User: How does this starting nanobody sit on its target, a pentapeptide repeat-containing protein from Gilliamella?

Target: MDICKINEILKKHKIWLTSNGKNGCQIELDADLSYSKIVGADLRCASLDDSNLTNAKLSYTNLKGAELGFCNLEWAELCYTNLESVNLSFSNLKNADLRYANLSHANLYRAVLQSANLRGADLRYADLSETDLRDVDLS

Starting nanobody: QVQLQESGGGLVQPGGSLRLSCAASGSVDSIFYMGWYRQAPGKQRELVAAISGESNTSYADSVKGRFTISRDNAKNTVYLQMNSLKPEDTAVYYCTAQLRRERDLYWGQGTQVTVSS

In silico complex, binder last:
């Protein structure tokens, strides 16, 4: 998906958020967003289930309450991201950079976090049931 | 609310095959995923397979390569094709669904699968 299309979608979503759903358009995509640069965007309550976000640059984004189930986030950059209450169940986060992310209350059921960097991340109250945590950096 | 109707269980010889079906009704447009759990006697329930609305799948390691989950979106039905069945696959198999933004699963009543010579 090209950068102009991504920016249009982000603008409509922000209007949707700030108008309490009266204007704009909520993001509801199952799309190829690999290598996208969405740094610092407001993606609260976006629905991105089943999306390809491999190598996406998402650092400093607000993803609070977003739906990211069954996503591919391998090698994604998610540093300092607000992921509070996010649904990441069944998602591939292998080798993702999640340093200092807020994952409190996140659903990580059966997510793959092998080799992910979670240094400084907040995982309080997250559902880590059956999560693949091999080689995770939690220091 | 979602209602789940399972079918297809039974008795089979080792190495045999069965196909389970589960039809969903109710709030089907809100379904995040459907799947199958199983519980053998004296064991905890375990996920067998899950499938999203876009047909992305997850499998337990113990069934990978032998079981295939699939779905028919027009019928709101998921299937579990179970091949090369082993005695350790003997269990009650439960169809499940999870709705978006909900944490709890909806459960079918279960169907018995018995693998015995």
């Amino acid at each position: 998906m090209d950068i102009c299309k991504i920016n249009e979608i982000l603008k409509k979503h922000k209007i949707w958020l700030t108008s309490n759903g009266k204007n704009g358009c909520q993001i509801e995509l199952d799309a190829d967003l690999s290598y996208s640069k969405i740094v610092g965007a407001d993606l609260r309550c976006a629905s991105l289930d089943d999306s390809n976000l491999t190598n996406a640059k998402l650092s400093y984004t607000n993803l609070k309450g977003a739906e990211l189930g069954f996503c591919n986030l391998e090698w994604a950059e998610l540093c300092y991201t607000n992921l509070e209450s996010v649904n990441l169940s069944f998602s591939n986060l292998k080798n993702a950079d999640l340093r200092y992310a807020n994952l409190s209350h996140a659903n990580l059921y059966r997510a793959v976090l092998q080799s992910a960097n979670l240094r400084g991340a907040d995982l309080r109250y997250a559902d880590l049931s059956e999560t693949d945590l091999r080689d995770v950096d939690l220091s | 609310q979602v209602q789940l109707q399972e079918s297809g269980g039974g008795l089979v010889q080792p190495g045999g095959s069965l196909r389970l079906s589960c039809a969903a009704s109710g709030s089907v447009d809100s379904i995040f995923y459907m799947g199958w759990y199983r519980q053998a006697p004296g064991k905890q329930r375990e996920l067998v397979a899950a499938i999203s609305g876009e047909s992305n799948t997850s499998y337990a390691d113990s069934v990978k390569g032998r079981f295939t989950i699939s779905r028919d979106n027009a019928k709101n039905t998921v299937y579990l094709q179970m091949n090369s069945l082993k005695p350790e696959d003997t269990a009650v198999y439960y169809c499940t669904a999870q709705l978006r933004r909900e944490r709890d699963l909806y459960w079918g009543q279960g169907t018995q699968v018995t693998v015995s010579s």

Model: The structures and binding outcomes here are all computer predictions, not measurements. The binder's F32 and Y33, in CDR1, lie against target F70, while its Y33, L47, A50 and S58 cover target F90. In CDR2, S52 and N56 hydrogen-bond to target D50, and S58 and the Y59 backbone to target R110. In CDR3, R101 forms a salt bridge with target E67.

User: Explain what Y33I/S58N/R101F does to binding.

Model: It enhances predicted binding and becomes the working design. F101 gives up arginine's salt bridge but lies against target C45, A46, S47 and E67, its backbone bonding to E67. I33 still covers target F70 and F90, and N58 keeps the bond to target R110 while also reaching F70. Closer packing may outweigh the lost charge pair, though no single swap can be credited.

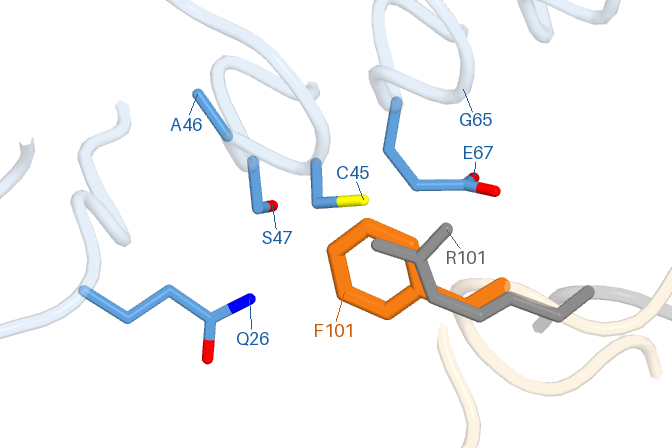
R101F, with the old side chain gray, the new one orange, and target residues including C45, A46, S47 and E67 blue. These views use one predicted model apiece and draw its polar contacts as dashes; the text goes by what most predictions agree on, which may be fewer bonds.

User: Is the S30R/R100K mutant worse at binding than the working design?

Model: No, it is predicted to be better, and both swaps carry forward. In CDR3, K100 keeps arginine's hydrogen bond to target S47 and salt bridge with D49, but loses contact with E67. Binder position 30, in CDR1, has no steady partner in either version, so these contacts don't explain the gain.

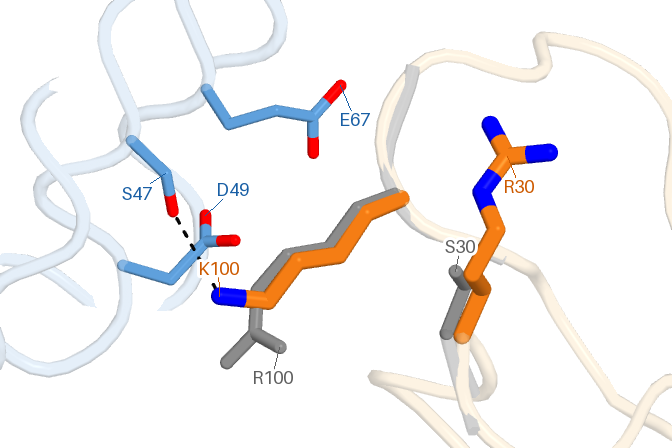
R100K and S30R, with target S47, D49 and E67.

User: Does I51T/F101M outperform the working design?

Model: No, it is predicted to underperform badly and is dropped. The mutant cannot be placed reliably on the target, so its contacts are unknown. Binder I51 only grazes target F70, which makes losing the F101 ring a plausible cause, though a polar threonine could also unsettle CDR2.

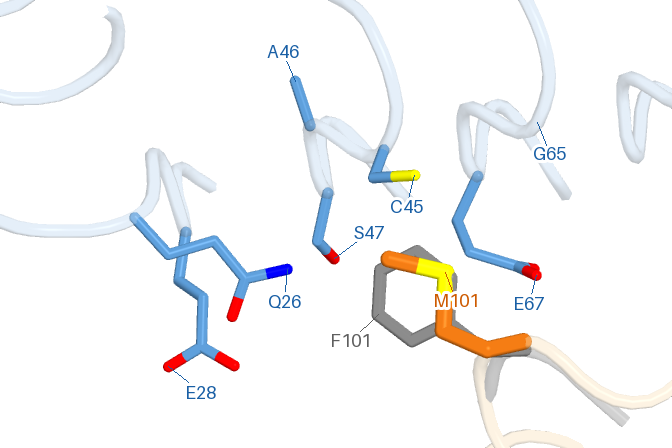
F101M, with target C45, A46, S47 and E67.

User: What does T57V/N58V do to binding?

Model: It greatly impairs predicted binding, so the working design stands. V57, like threonine, only brushes target F70. V58 still rests on target F70 and F90, but its nonpolar side chain cannot hydrogen-bond to R110. That suggests packing alone is not enough at binder position 58.

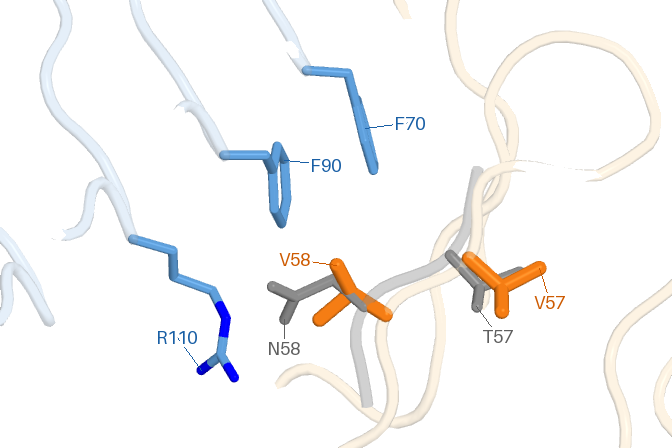
N58V and T57V, with target F70, F90 and R110.

User: Is N58Q/F101L/R103M a worse binder than the working design?

Model: Yes, it is predicted to be far worse and is set aside. The swaps lengthen the amide facing target R110, remove the ring beside target C45, and replace a CDR3 arginine that bonds to the backbone of target H105. No trustworthy complex emerges to show which matters.

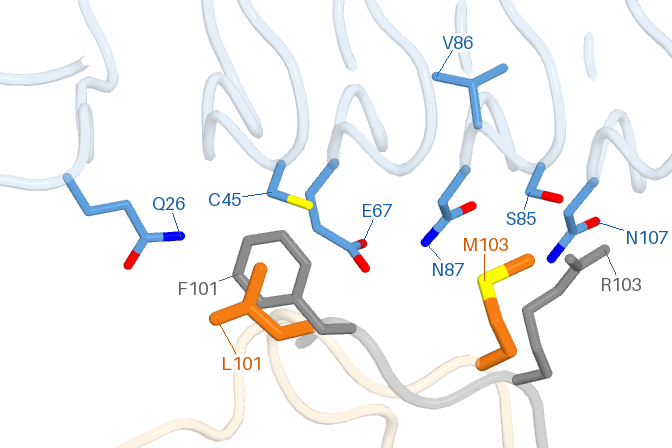
F101L and R103M, with target C45, E67, N87 and N107.

User: Does S52K/N58V/F101V bind better than the working design?

Model: No, its computed binding is far weaker, and nothing is kept. Its position on the target is uncertain. Lysine may be too long for serine's place beside target D50 and F70, but the valines also remove the amide that bonds to target R110 and the binder's ring at 101.

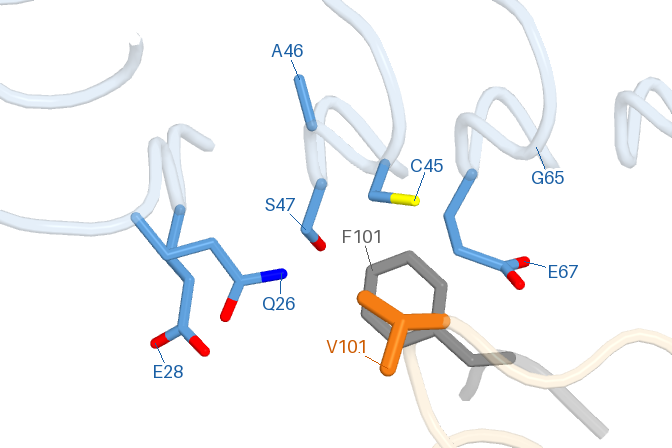
F101V, with target C45, A46, S47 and E67.

User: Explain how I33V/I51S/F101K affects binding.

Model: It sharply weakens predicted binding and is discarded. K101 merely skims target E67, forming no salt bridge to offset the lost packing. The shorter V33 loses target F90, as does binder L47, and S51 has no steady partner. Thinner coverage of both patches probably contributes.

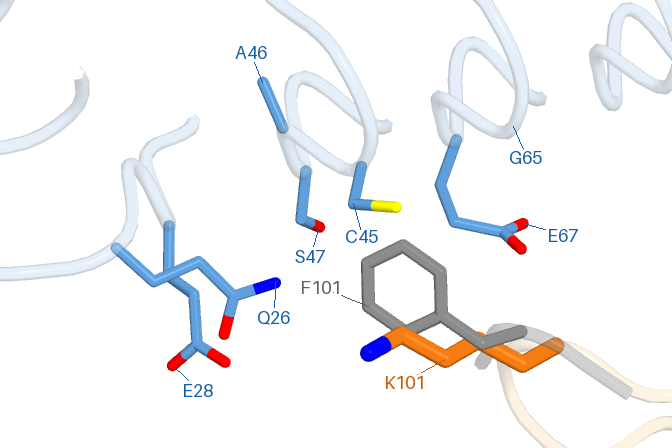
F101K, with target C45, A46, S47 and E67.

User: Is E54A/N58D worse at binding than the working design?

Model: No, it is predicted to be better and becomes the working design. D58 turns the hydrogen bond with target R110 into a salt bridge while staying against F70 and F90. A54 removes a negative charge near target D30 and keeps the backbone bond to D50. Both improve the charge match, so either could account for the gain.

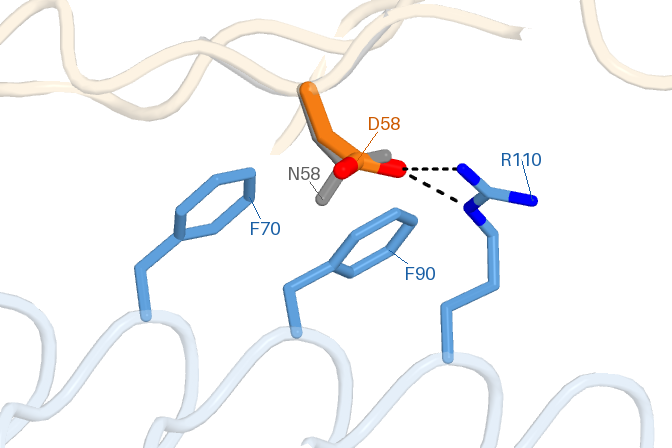
N58D, with target F70, F90 and R110.

User: Does F32R/F101L outperform that design?

Model: No, its predicted binding falls far short, and it is dropped. R32 gains salt bridges with target D49 and E67 but gives up phenylalanine's contact with D50, G69 and F70. L101 retains only the backbone bond to target E67. The new charge pairs apparently cannot make up for losing both rings.

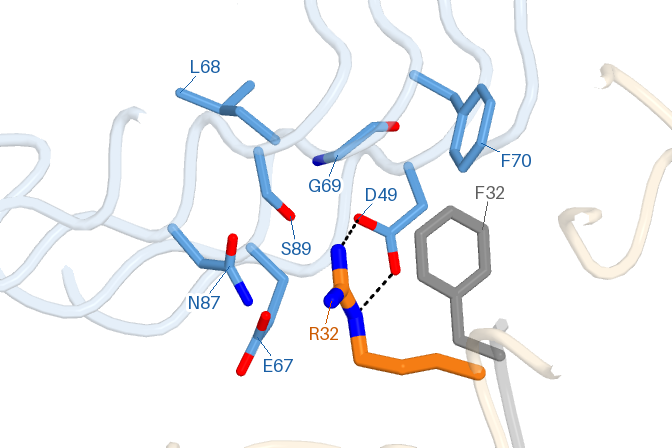
F32R, with target D49, E67, G69 and F70.

User: What does I33F/T57S/F101Q do to binding?

Model: It severely impairs modelled binding, leaving the working design unchanged. F33 and S57 meet the same target residues as their predecessors, whereas Q101 keeps target E67 but loses C45, A46 and S47. A salt bridge that binder R30 now makes with target E28 in the working design also disappears. Either loss may matter.

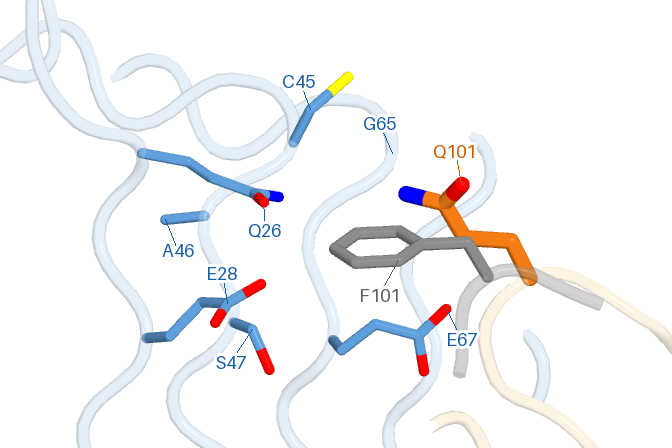
F101Q, with target E28, C45, A46, S47 and E67.

User: Is S52N/Y59G worse than the working design?

Model: Yes, its expected binding is much poorer, so neither swap stays. N52 still bonds to target D50, and the G59 backbone to target R110. However, binder A54 and N56 lose their bonds to target D50. The larger asparagine may crowd that network, or the flexible glycine may loosen CDR2.

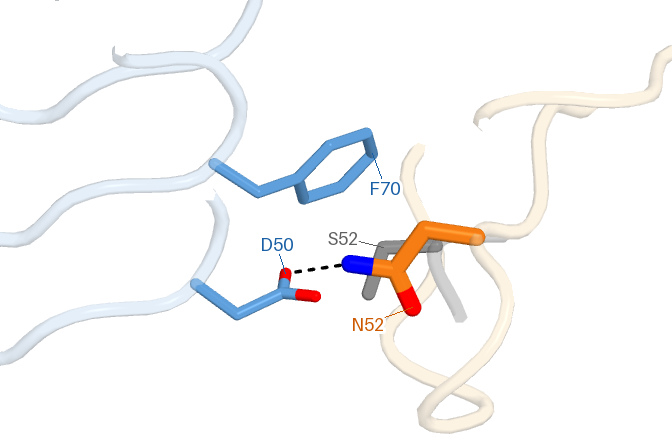
S52N, with target D50 and F70.

User: Does F32S/D58R beat the working design?

Model: No, it is predicted to bind far less well and is discarded. Little S32 scarcely reaches target D49 and loses the ring's other contacts. R58 still lies on target F70 and F90, but puts a positive charge where aspartate pairs with R110, and the binder's Y59 loses its bond to that residue too. Lost packing and mismatched charge are both plausible causes.

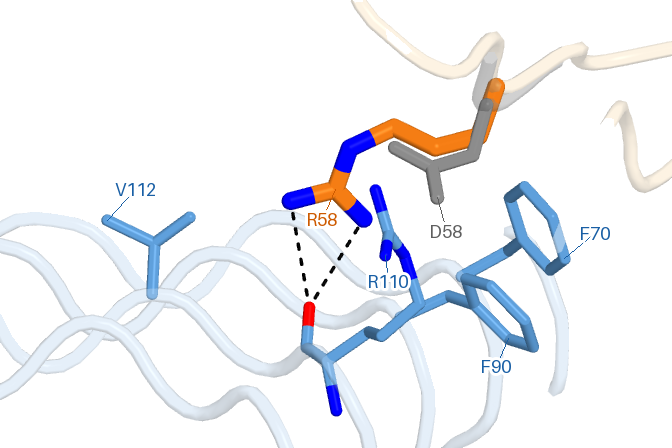
D58R, with target F70, F90 and R110.

User: Explain the effect of F101L/R103L on binding.

Model: It greatly reduces predicted binding and is not kept. L101 holds target E67 but not C45, A46 or S47, suggesting that a branched hydrophobic side chain cannot stand in for a flat ring. L103 also loses the bond to the backbone of target H105, and binder K100 its salt bridge with target D49, so the cause may be shared.

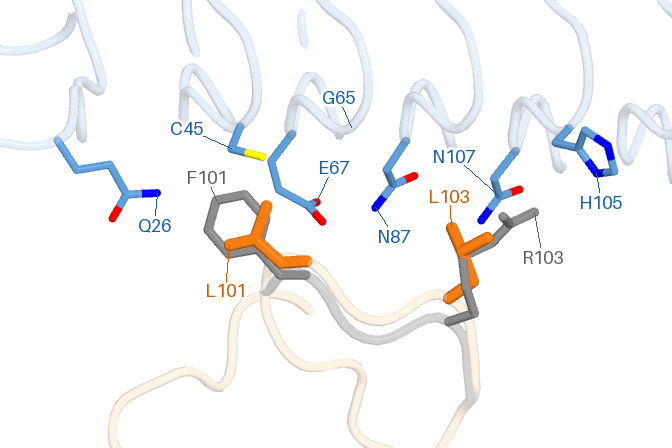
F101L and R103L, with target C45, E67, H105 and N107.

User: Is F32Y/R103Y worse at binding than the working design?

Model: Yes, it is predicted to be far worse and is dropped. Y32 gains hydrogen bonds to target D49 and the G69 backbone but leaves D50 and F70. Y103 trades target H105 for contact with N107 and a bond to D127. Burying polar groups costs them their bonds to water, so the new bonds may not repay the lost contacts.

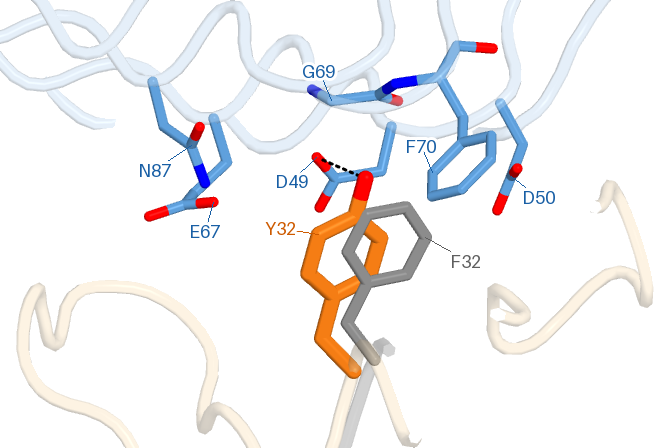
F32Y, with target D49, D50, G69 and F70.

User: Does G53K/Q98H/L99V outperform the working design?

Model: Yes, it is predicted to bind better, and all three swaps carry forward. In CDR3, H98 hydrogen-bonds to target E67 and N87, where glutamine makes only glancing contact with the surface. K53, like glycine, hardly meets target D50, and position 99 still has no steady partner. Binder K100 also settles against target D49 and E67, and binder R30 bonds to target Q26. H98 is the likeliest contributor, though no mutant isolates it.

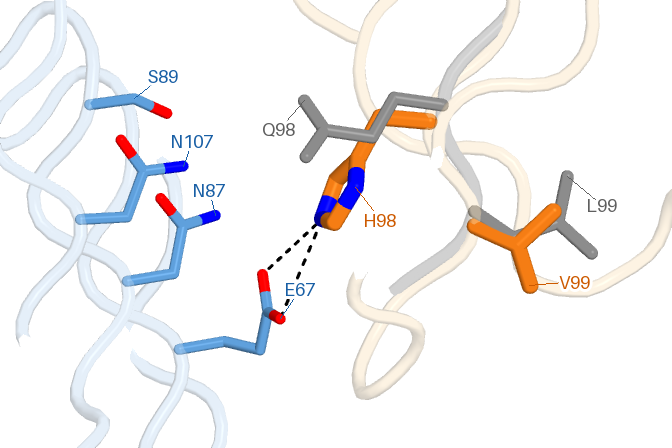
Q98H and L99V, with target E67, N87, S89 and N107.

User: What does S52I/N56M do to binding?

Model: It heavily impairs predicted binding, so the working design stands. No dependable bound arrangement emerges. Binder S52 and N56 both hydrogen-bond to target D50, which these nonpolar side chains cannot do, so the swaps probably leave that carboxylate short of partners.

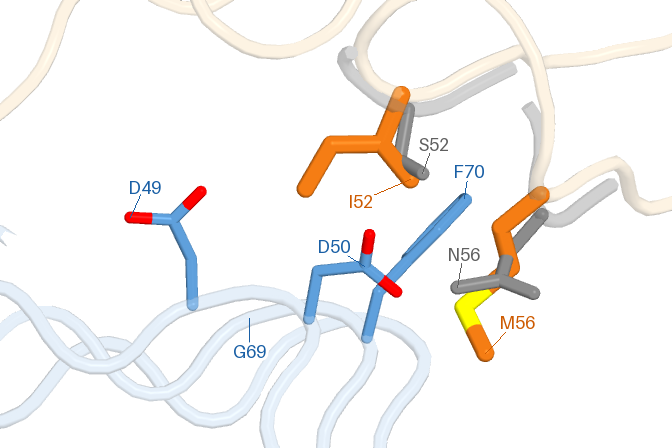
S52I and N56M, with target D49, D50, G69 and F70.

User: Which design is best overall, and what does this target want from a binder?

Model: The best carries S30R/Y33I/G53K/E54A/S58D/Q98H/L99V/R100K/R101F. It is predicted to bind far better than the start, with a confidently modelled interface.

Final nanobody: QVQLQESGGGLVQPGGSLRLSCAASGSVDRIFIMGWYRQAPGKQRELVAAISKASNTDYADSVKGRFTISRDNAKNTVYLQMNSLKPEDTAVYYCTAHVKFERDLYWGQGTQVTVSS

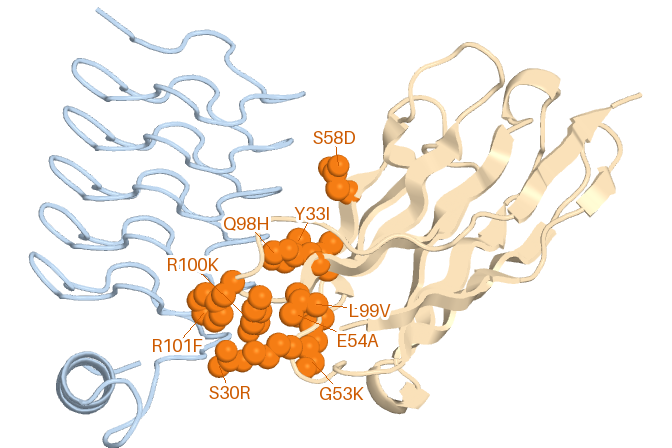
The final complex, with the target pale blue, the binder pale orange and side chains that differ from the start as orange spheres.

The predictions favor hydrophobic cover for target F70 and F90, from binder F32, I33, L47 and A50, and phenylalanine at binder position 101 against target C45, A46 and S47. Around these they favor matched polar partners: binder S52 and N56 for target D50, D58 for target R110, H98 for target E67 and N87, and the positive K100 and R30 for target D49 and E28, respectively.

They argue against an acid near target D30, valine or arginine at binder position 58, and larger side chains at 52. Every mutant replacing F32 or F101 is predicted to bind far worse, though always alongside other swaps, so the safer course is to keep both rings even when a replacement offers new hydrogen bonds or salt bridges.